Researcher: The target is a hypervirulence associated protein TUDOR domain-containing protein from Polyporaceae, and the binder is a nanobody, numbered sequentially along its chain.

Target: MADKLHEGQDVSWRWGAGNAEGKIAEIIEEGKAEVTSKKGNTVTRNGRGKDDPAVIIARKGNDVVKLAHELNEVKDAE

Starting nanobody: QVQLVESGGGLVQAEGSLRLSCLVSGDIFDILYMGWYRQAPGKQREFVARIDSAGIPAYADSVRGRFTISKDNSKKTLYLQMGSLQPEDTAVYYCRLLSSPVYWGQGTQVTVSS

Predicted starting complex, target first:
């Protein structure tokens, strides 16, 4: 569980047969988190409070929005 | 070492304009977002605008239509053109690079008088 999420942190989530990764850009505890794809499609999620915020994740491709409980921490490779 | 230096702040009358600049010094290879944030007295720092590596901007609702973010890769500079300024835009404005690690500037004061 991502109870210590922070901006700039690398996180992963399930994607198809594997995992996708990205970097946390914003953490929104209450209210709407929104991203817009390069095609103009908008995806939103509402934060569920301090324990399960909505998280905007930046990627070289399209950005994503996830709830914190959907994310796994990606530890440094060293 | 990477540093972000903001400039262009100052005192301006309501309905006026300012252009903020953020000069990036050093080599950064993995910038995902470049953006502006602001913090008014007694408030938490809030998102103002960001631009991704492909040049796609996003804005907070409170500034949409009045502010424009842009970047000049040859000058390693991020800009925020602020128009139709109102007293509620008064804040310290910070430049941020979302990369590994996250970098912040020291801030530049913008004061809008009525």
């Amino acid at each position: 569980m991502a109870d210590k999420l922070h901006e700039g942190q690398d996180v992963s989530w399930r994607w198809g047969a594997g995992n996708a990764e990205g970097k946390i850009a914003e953490i929104i505890e209450e209210g709407k988190a929104e991203v817009t794809s390069k095609k103009g499609n908008t995806v939103t999620r509402n934060g569920r409070g301090k324990d399960d915020p909505a998280v905007i994740i930046a990627r070289k491709g399209n950005d994503v929005v996830k709830l914190a409980h959907e994310l796994n921490e990606v530890k440094d490779a060293e | 070492q990477v540093q972000l230096v903001e400039s262009g702040g100052g005192l301006v009358q309501a309905e006026g304009s300012l252009r903020l600049s953020c000069l990036v010094s050093g080599d950064i290879f993995d910038i995902l977002y470049m953006g502006w944030y602001r913090q008014a007295p007694g408030k938490q720092r809030e998102f103002v605008a960001r631009i991704d590596s492909a040049g796609i901007p996003a804005y907070a609702d409170s500034v949409r239509g009045r502010f424009t973010i842009s970047k000049d890769n040859s000058k390693k500079t991020l800009y925020l053109q602020m128009g139709s300024l109102q007293p509620e835009d008064t804040a310290v404005y910070y430049c941020r690079l979302l990369s590994s690690p996250v970098y912040w500037g020291q801030g530049t004061q913008v004061t809008v008088s009525s």

How does it sit?

Modeller: Every structure and binding effect here is a computed best guess, not a measurement. In CDR1, Tyr33 lies against target Ala25 and Ala58 and hydrogen-bonds to Asp63. Framework Tyr37 hydrogen-bonds to target Glu26. From CDR3, Arg96 pairs with target Glu7 and Glu26, Leu98 rests on Lys23 and Ala25, and Ser100 hydrogen-bonds to Lys23.

Researcher: With that as the reference, is nanobody Arg96→Lys tighter, looser or the same?

Modeller: Looser, by prediction. Arginine bridges both target glutamates and hydrogen-bonds to the Ala25 backbone, whereas the lysine variant cannot be placed reliably. Charge alone seems insufficient.

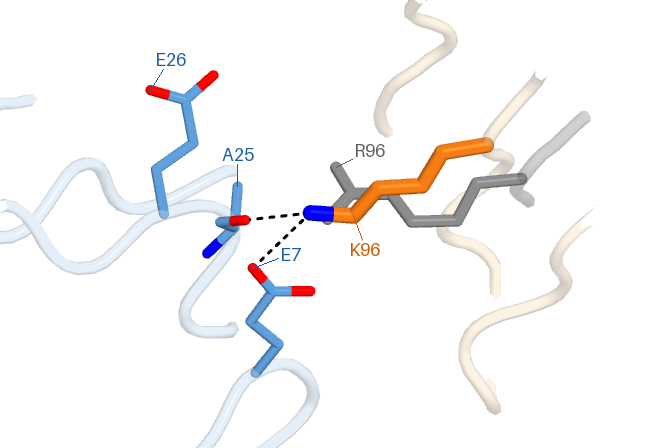
Arg96→Lys near target Glu7, Ala25 and Glu26, with the old side chain gray, the new one orange and target residues blue. In every panel, a dashed line is a polar contact in that particular model; the text counts only contacts that most of the models share.

Researcher: Would you keep Tyr33→His or drop it?

Modeller: Keep it; predicted binding improves greatly, making this the reference. Histidine gives up target Ala25 but retains Ala58 and the Asp63 hydrogen bond. Nanobody Phe47, Arg50 and Asp52 gain contacts with target Glu26, Ile56 and Asn62, respectively, so the smaller ring may let the surfaces settle together.

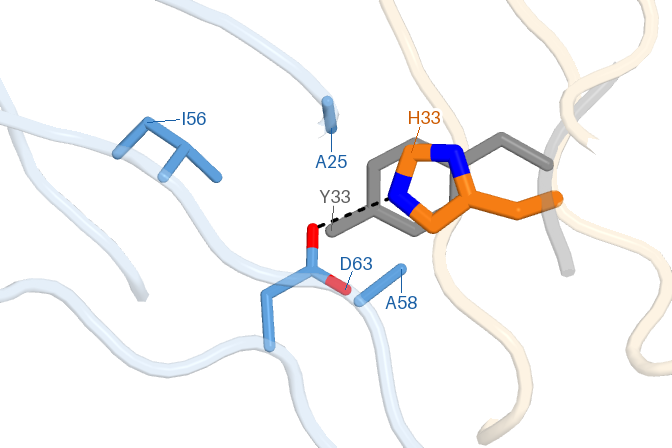
Tyr33→His with target Ala25, Ile56, Ala58 and Asp63.

Researcher: Gain, loss or no change from Arg96→His?

Modeller: A predicted loss. Arginine's two salt bridges and backbone bond shrink to one hydrogen bond with target Glu7, and nanobody Tyr37 loses Glu26. Short and mostly neutral, histidine probably cannot span this acidic patch.

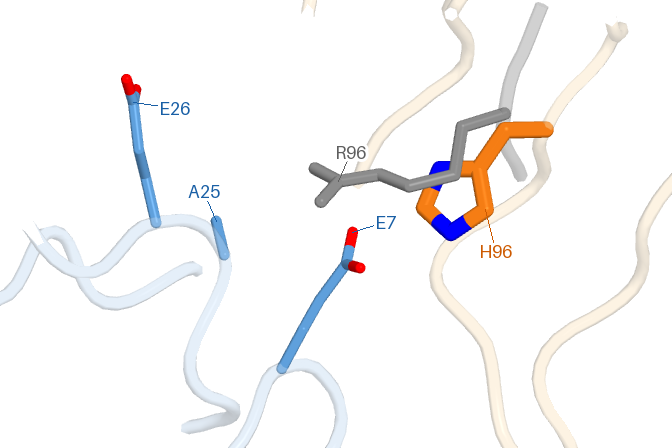
Arg96→His with target Glu7, Ala25 and Glu26.

Researcher: What is the verdict on Arg96→Ile/Ser99→Glu?

Modeller: Much looser in the prediction, with no dependable arrangement. Isoleucine cannot form salt bridges with the target glutamates, while Ser99 only grazes target Lys23 in the reference. I suspect the missing arginine, though the swaps come together.

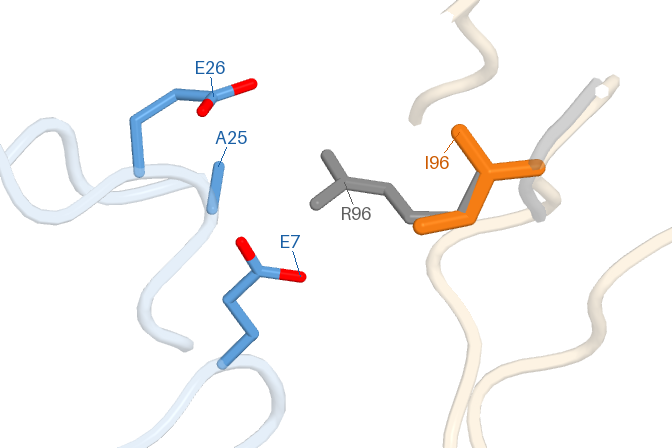
Arg96→Ile, laid onto the reference pose, with target Glu7, Ala25 and Glu26.

Researcher: Is Ile56→Tyr, in the nanobody's CDR2, worth keeping?

Modeller: Either way; predicted binding hardly shifts, so the reference stands. Isoleucine touches target Thr36, Ser37 and Lys38. Tyrosine trades Ser37 for Asn62 and bonds to the Lys38 backbone, but neighbouring Asp52 and Ala54 each lose a contact, perhaps cancelling the benefit.

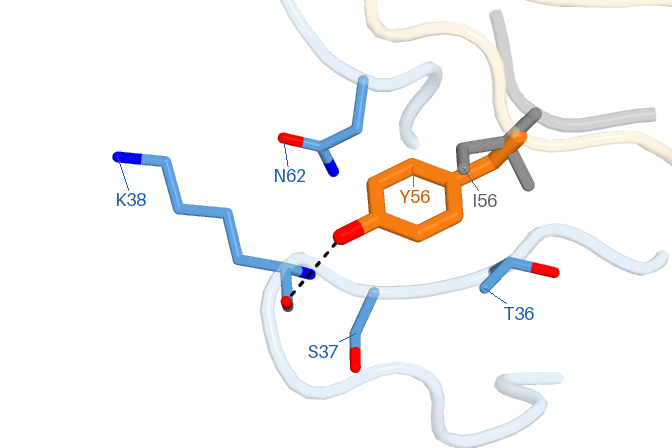
Ile56→Tyr with target Thr36, Ser37, Lys38 and Asn62.

Researcher: Any gain or loss from Ile31→Phe in CDR1?

Modeller: Essentially no predicted change. Neither side chain makes lasting contact with the target, so the ring apparently has nothing to grip.

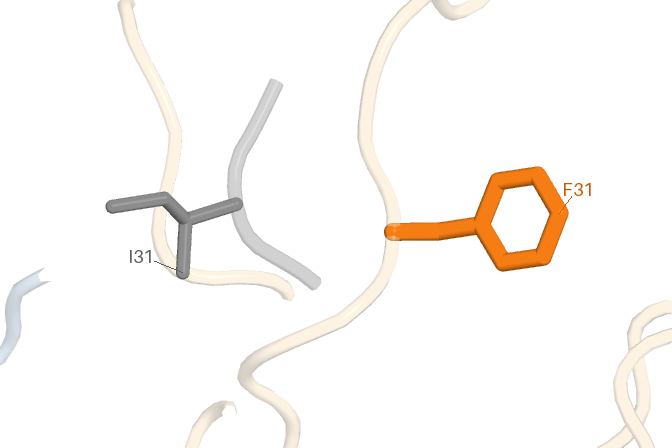
Ile31→Phe, the old binder laid onto the new pose, with no target residue near enough to draw.

Researcher: Tighter or looser with Ser53→Lys in CDR2?

Modeller: About the same, as modelled. Serine bonds to the backbone of target Arg59 and touches Gly61; lysine merely brushes Lys60. Nanobody Arg50 loses its salt bridge to target Asp63, but new contacts from nanobody Leu32 to target Lys23 and Ala58 may compensate.

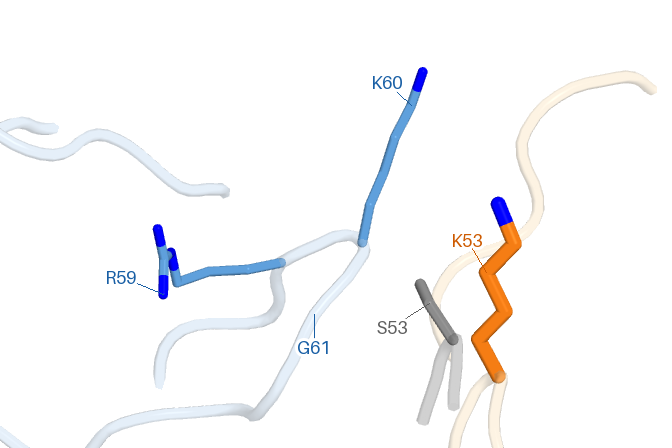
Ser53→Lys with target Arg59, Lys60 and Gly61.

Researcher: Keep or drop Leu98→Lys?

Modeller: Drop it; predicted binding suffers badly, and no convincing complex emerges. Leucine covers target Lys23, Ile24 and Ala25. Lysine would put a charge on that largely nonpolar surface, beside another lysine, which plausibly explains it.

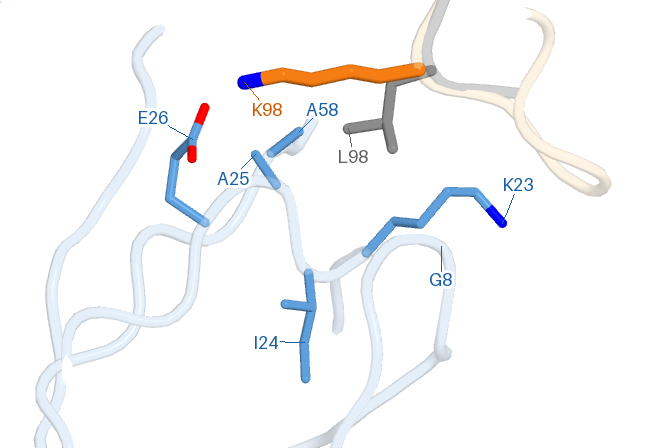
Leu98→Lys, laid onto the reference pose, with target Lys23, Ile24 and Ala25.

Researcher: Does Ser99→Ala/Ser100→Asp bring a gain or a loss?

Modeller: Neither, by prediction. Position 99 still only skims target Lys23. Asp100 turns serine's hydrogen bond with that lysine into a salt bridge, but sits near target Asp10, so attraction and repulsion may balance.

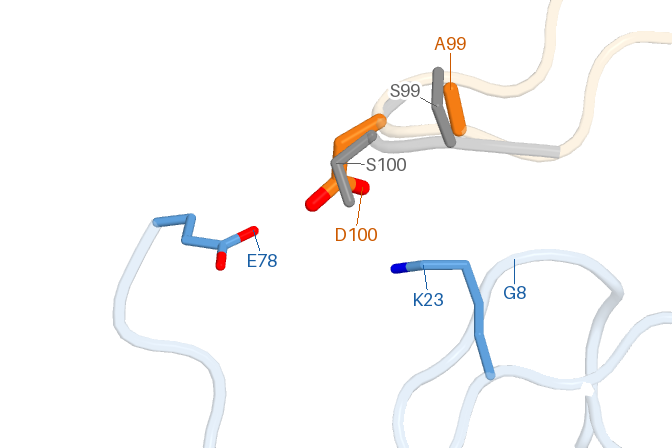
Ser99→Ala/Ser100→Asp with target Gly8, Lys23 and Glu78.

Researcher: Your verdict on Ile31→Asn?

Modeller: Much the same predicted binding. Like isoleucine, asparagine finds no stable partner on the target, suggesting polarity matters little here.

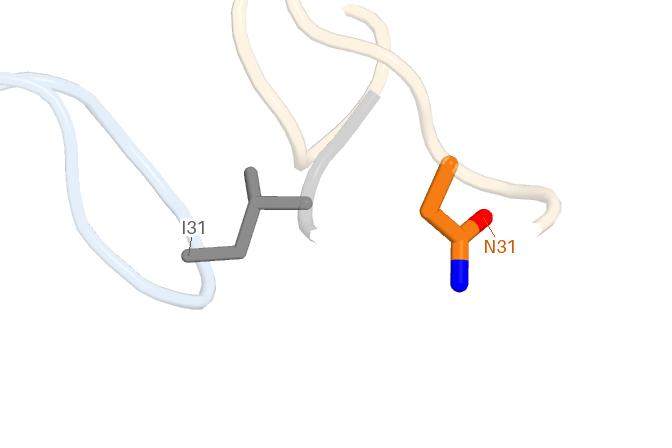
Ile31→Asn, the old binder laid onto the new pose, with no target residue within drawing range.

Researcher: Would you keep Ser53→Gln?

Modeller: Either way; computed binding stays about level, and the reference is unchanged. Glutamine leans on target Lys60, giving up serine's bond to the Arg59 backbone. As with lysine, nanobody Arg50 and Asp52 lose contacts while Leu32 gains some, apparently an even trade.

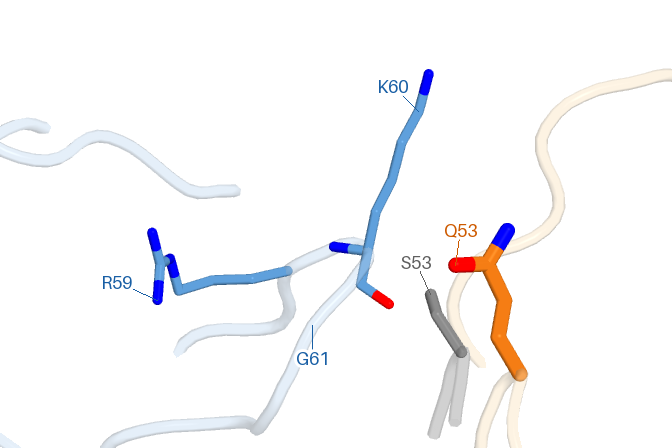
Ser53→Gln with target Arg59, Lys60 and Gly61.

Researcher: Gain, loss or no change from Ile31→Leu/Ala54→Asn?

Modeller: A computed loss. Position 31 stays out of contact. In CDR2, Ala54 nestles against target Lys38, Gly61 and Asn62, with a backbone bond to Gly61. Asparagine keeps Lys38 and hydrogen-bonds to Asn62 but loses Gly61. A polar group may fit poorly there, though that swap is not isolated.

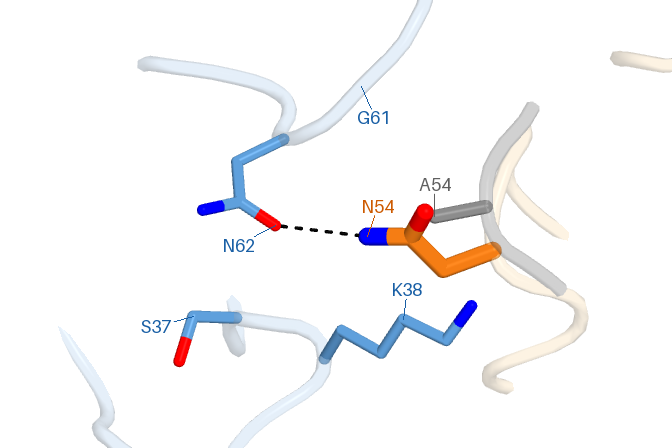
Ala54→Asn with target Ser37, Lys38, Gly61 and Asn62.

Researcher: How about Arg96→Lys now that His33 is present?

Modeller: Predicted to be looser. Lysine preserves the links to target Glu7 and the Ala25 backbone but misses Glu26, which nanobody Arg50 picks up. Arginine's broad guanidinium group seems better at serving several partners.

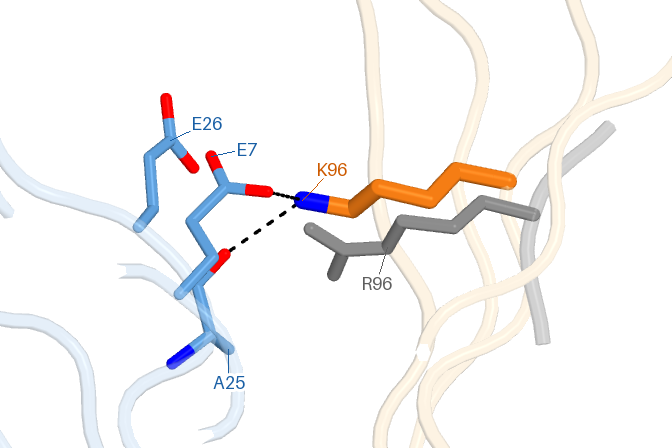
Arg96→Lys in the His33 design, with target Glu7, Ala25 and Glu26.

Researcher: Keep His33→Arg, or drop it?

Modeller: Drop it; expected binding falls sharply, with no trustworthy placement. Histidine fits against target Ala58 while bonding to Asp63. Arginine could in principle pair with that aspartate, but may be too long for the space.

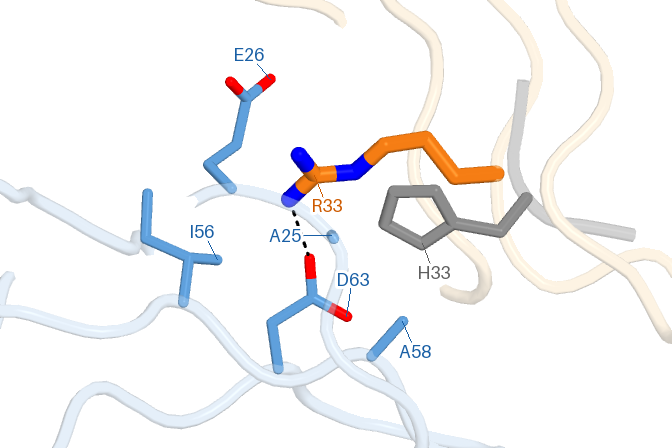
His33→Arg with target Ala25, Glu26, Ile56, Ala58 and Asp63.

Researcher: Gain or loss from Ala54→Leu/Ile56→Val?

Modeller: A predicted gain, and the pair joins the reference. Leu54 still touches target Lys38, Gly61 and Asn62, and its backbone now bonds to Lys38 in place of Gly61. Val56 retains only Lys38, while nanobody Leu32 gains target Lys23, Ala58 and Arg59. The loop may seat better with its bulk redistributed, but neither swap can take sole credit.

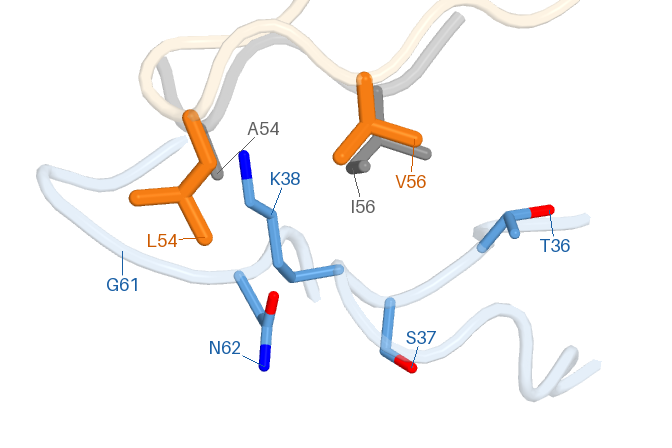
Ala54→Leu/Ile56→Val with target Thr36, Ser37, Lys38, Gly61 and Asn62.

Researcher: Tighter, looser or the same with His33→Met/Ser99→Ala?

Modeller: Looser, as computed. Methionine touches target Ala25 and Ala58 but lacks histidine's hydrogen bond to Asp63. Salt bridges from nanobody Arg50 to target Asp63 and nanobody Asp61 to target Lys32 also disappear. Position 99 remains marginal, so methionine is the likelier cause.

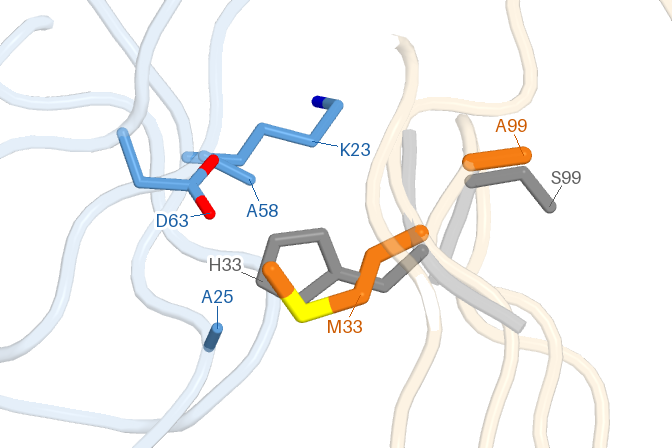
His33→Met/Ser99→Ala with target Lys23, Ala25, Ala58 and Asp63.

Researcher: Would you keep Arg50→Leu in CDR2?

Modeller: No; predicted binding suffers heavily, and the pose becomes uncertain. Arginine bonds to the backbone of target Glu34 and pairs with Asp63, and leucine's side chain can do neither. Earlier variants tolerate losing that salt bridge, so more than one contact is probably at stake.

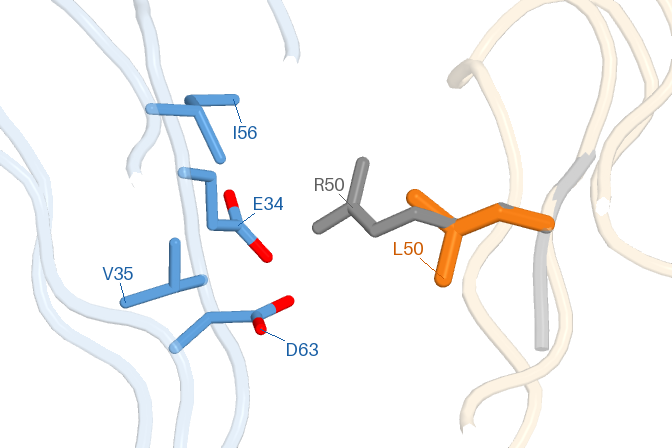
Arg50→Leu, laid onto the reference pose, with target Glu34, Val35, Ile56 and Asp63.

Researcher: Gain, loss or no change from Ile31→Val/Val102→Leu?

Modeller: A large predicted loss. Position 31 again has no lasting contact. At the end of CDR3, Val102 skims target Glu7 and Gly8, whereas leucine lies against Glu7, and nanobody Leu32 loses target Lys23. These small shifts don't explain so large a drop.

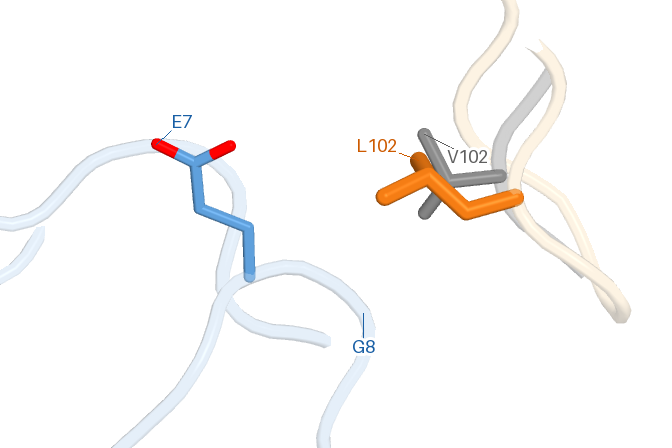
Val102→Leu with target Glu7 and Gly8.

Researcher: Which design comes out best overall?

Modeller: The one carrying Tyr33→His/Ala54→Leu/Ile56→Val. It is predicted to bind far better than the start, with moderate confidence in its interface.

Final nanobody: QVQLVESGGGLVQAEGSLRLSCLVSGDIFDILHMGWYRQAPGKQREFVARIDSLGVPAYADSVRGRFTISKDNSKKTLYLQMGSLQPEDTAVYYCRLLSSPVYWGQGTQVTVSS

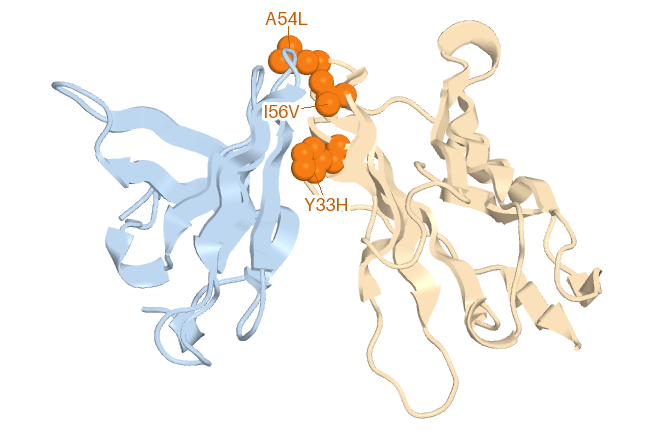
The whole final complex, target pale blue and nanobody pale orange, with side chains that differ from the start as orange spheres.

Researcher: So what does this target want from a binder?

Modeller: The predictions favor arginine at nanobody position 96, facing the target's Glu7 and Glu26 patch, although only the Glu7 salt bridge persists in the final model. They favor another arginine at 50 for the Glu34 backbone and Asp63, a compact hydrogen-bonding histidine at 33 for Ala58 and Asp63, and nonpolar leucine at 98 over Lys23 and Ala25. Leu54 with Val56 suits the target surface around Lys38.

Nanobody positions 31, 53, 99 and 100 accept some swaps without predicted benefit. The predictions argue against replacing either arginine, putting lysine at 98 or putting arginine at 33. Methionine at 33, asparagine at 54 and leucine at 102 also look risky, though each appears only alongside another swap.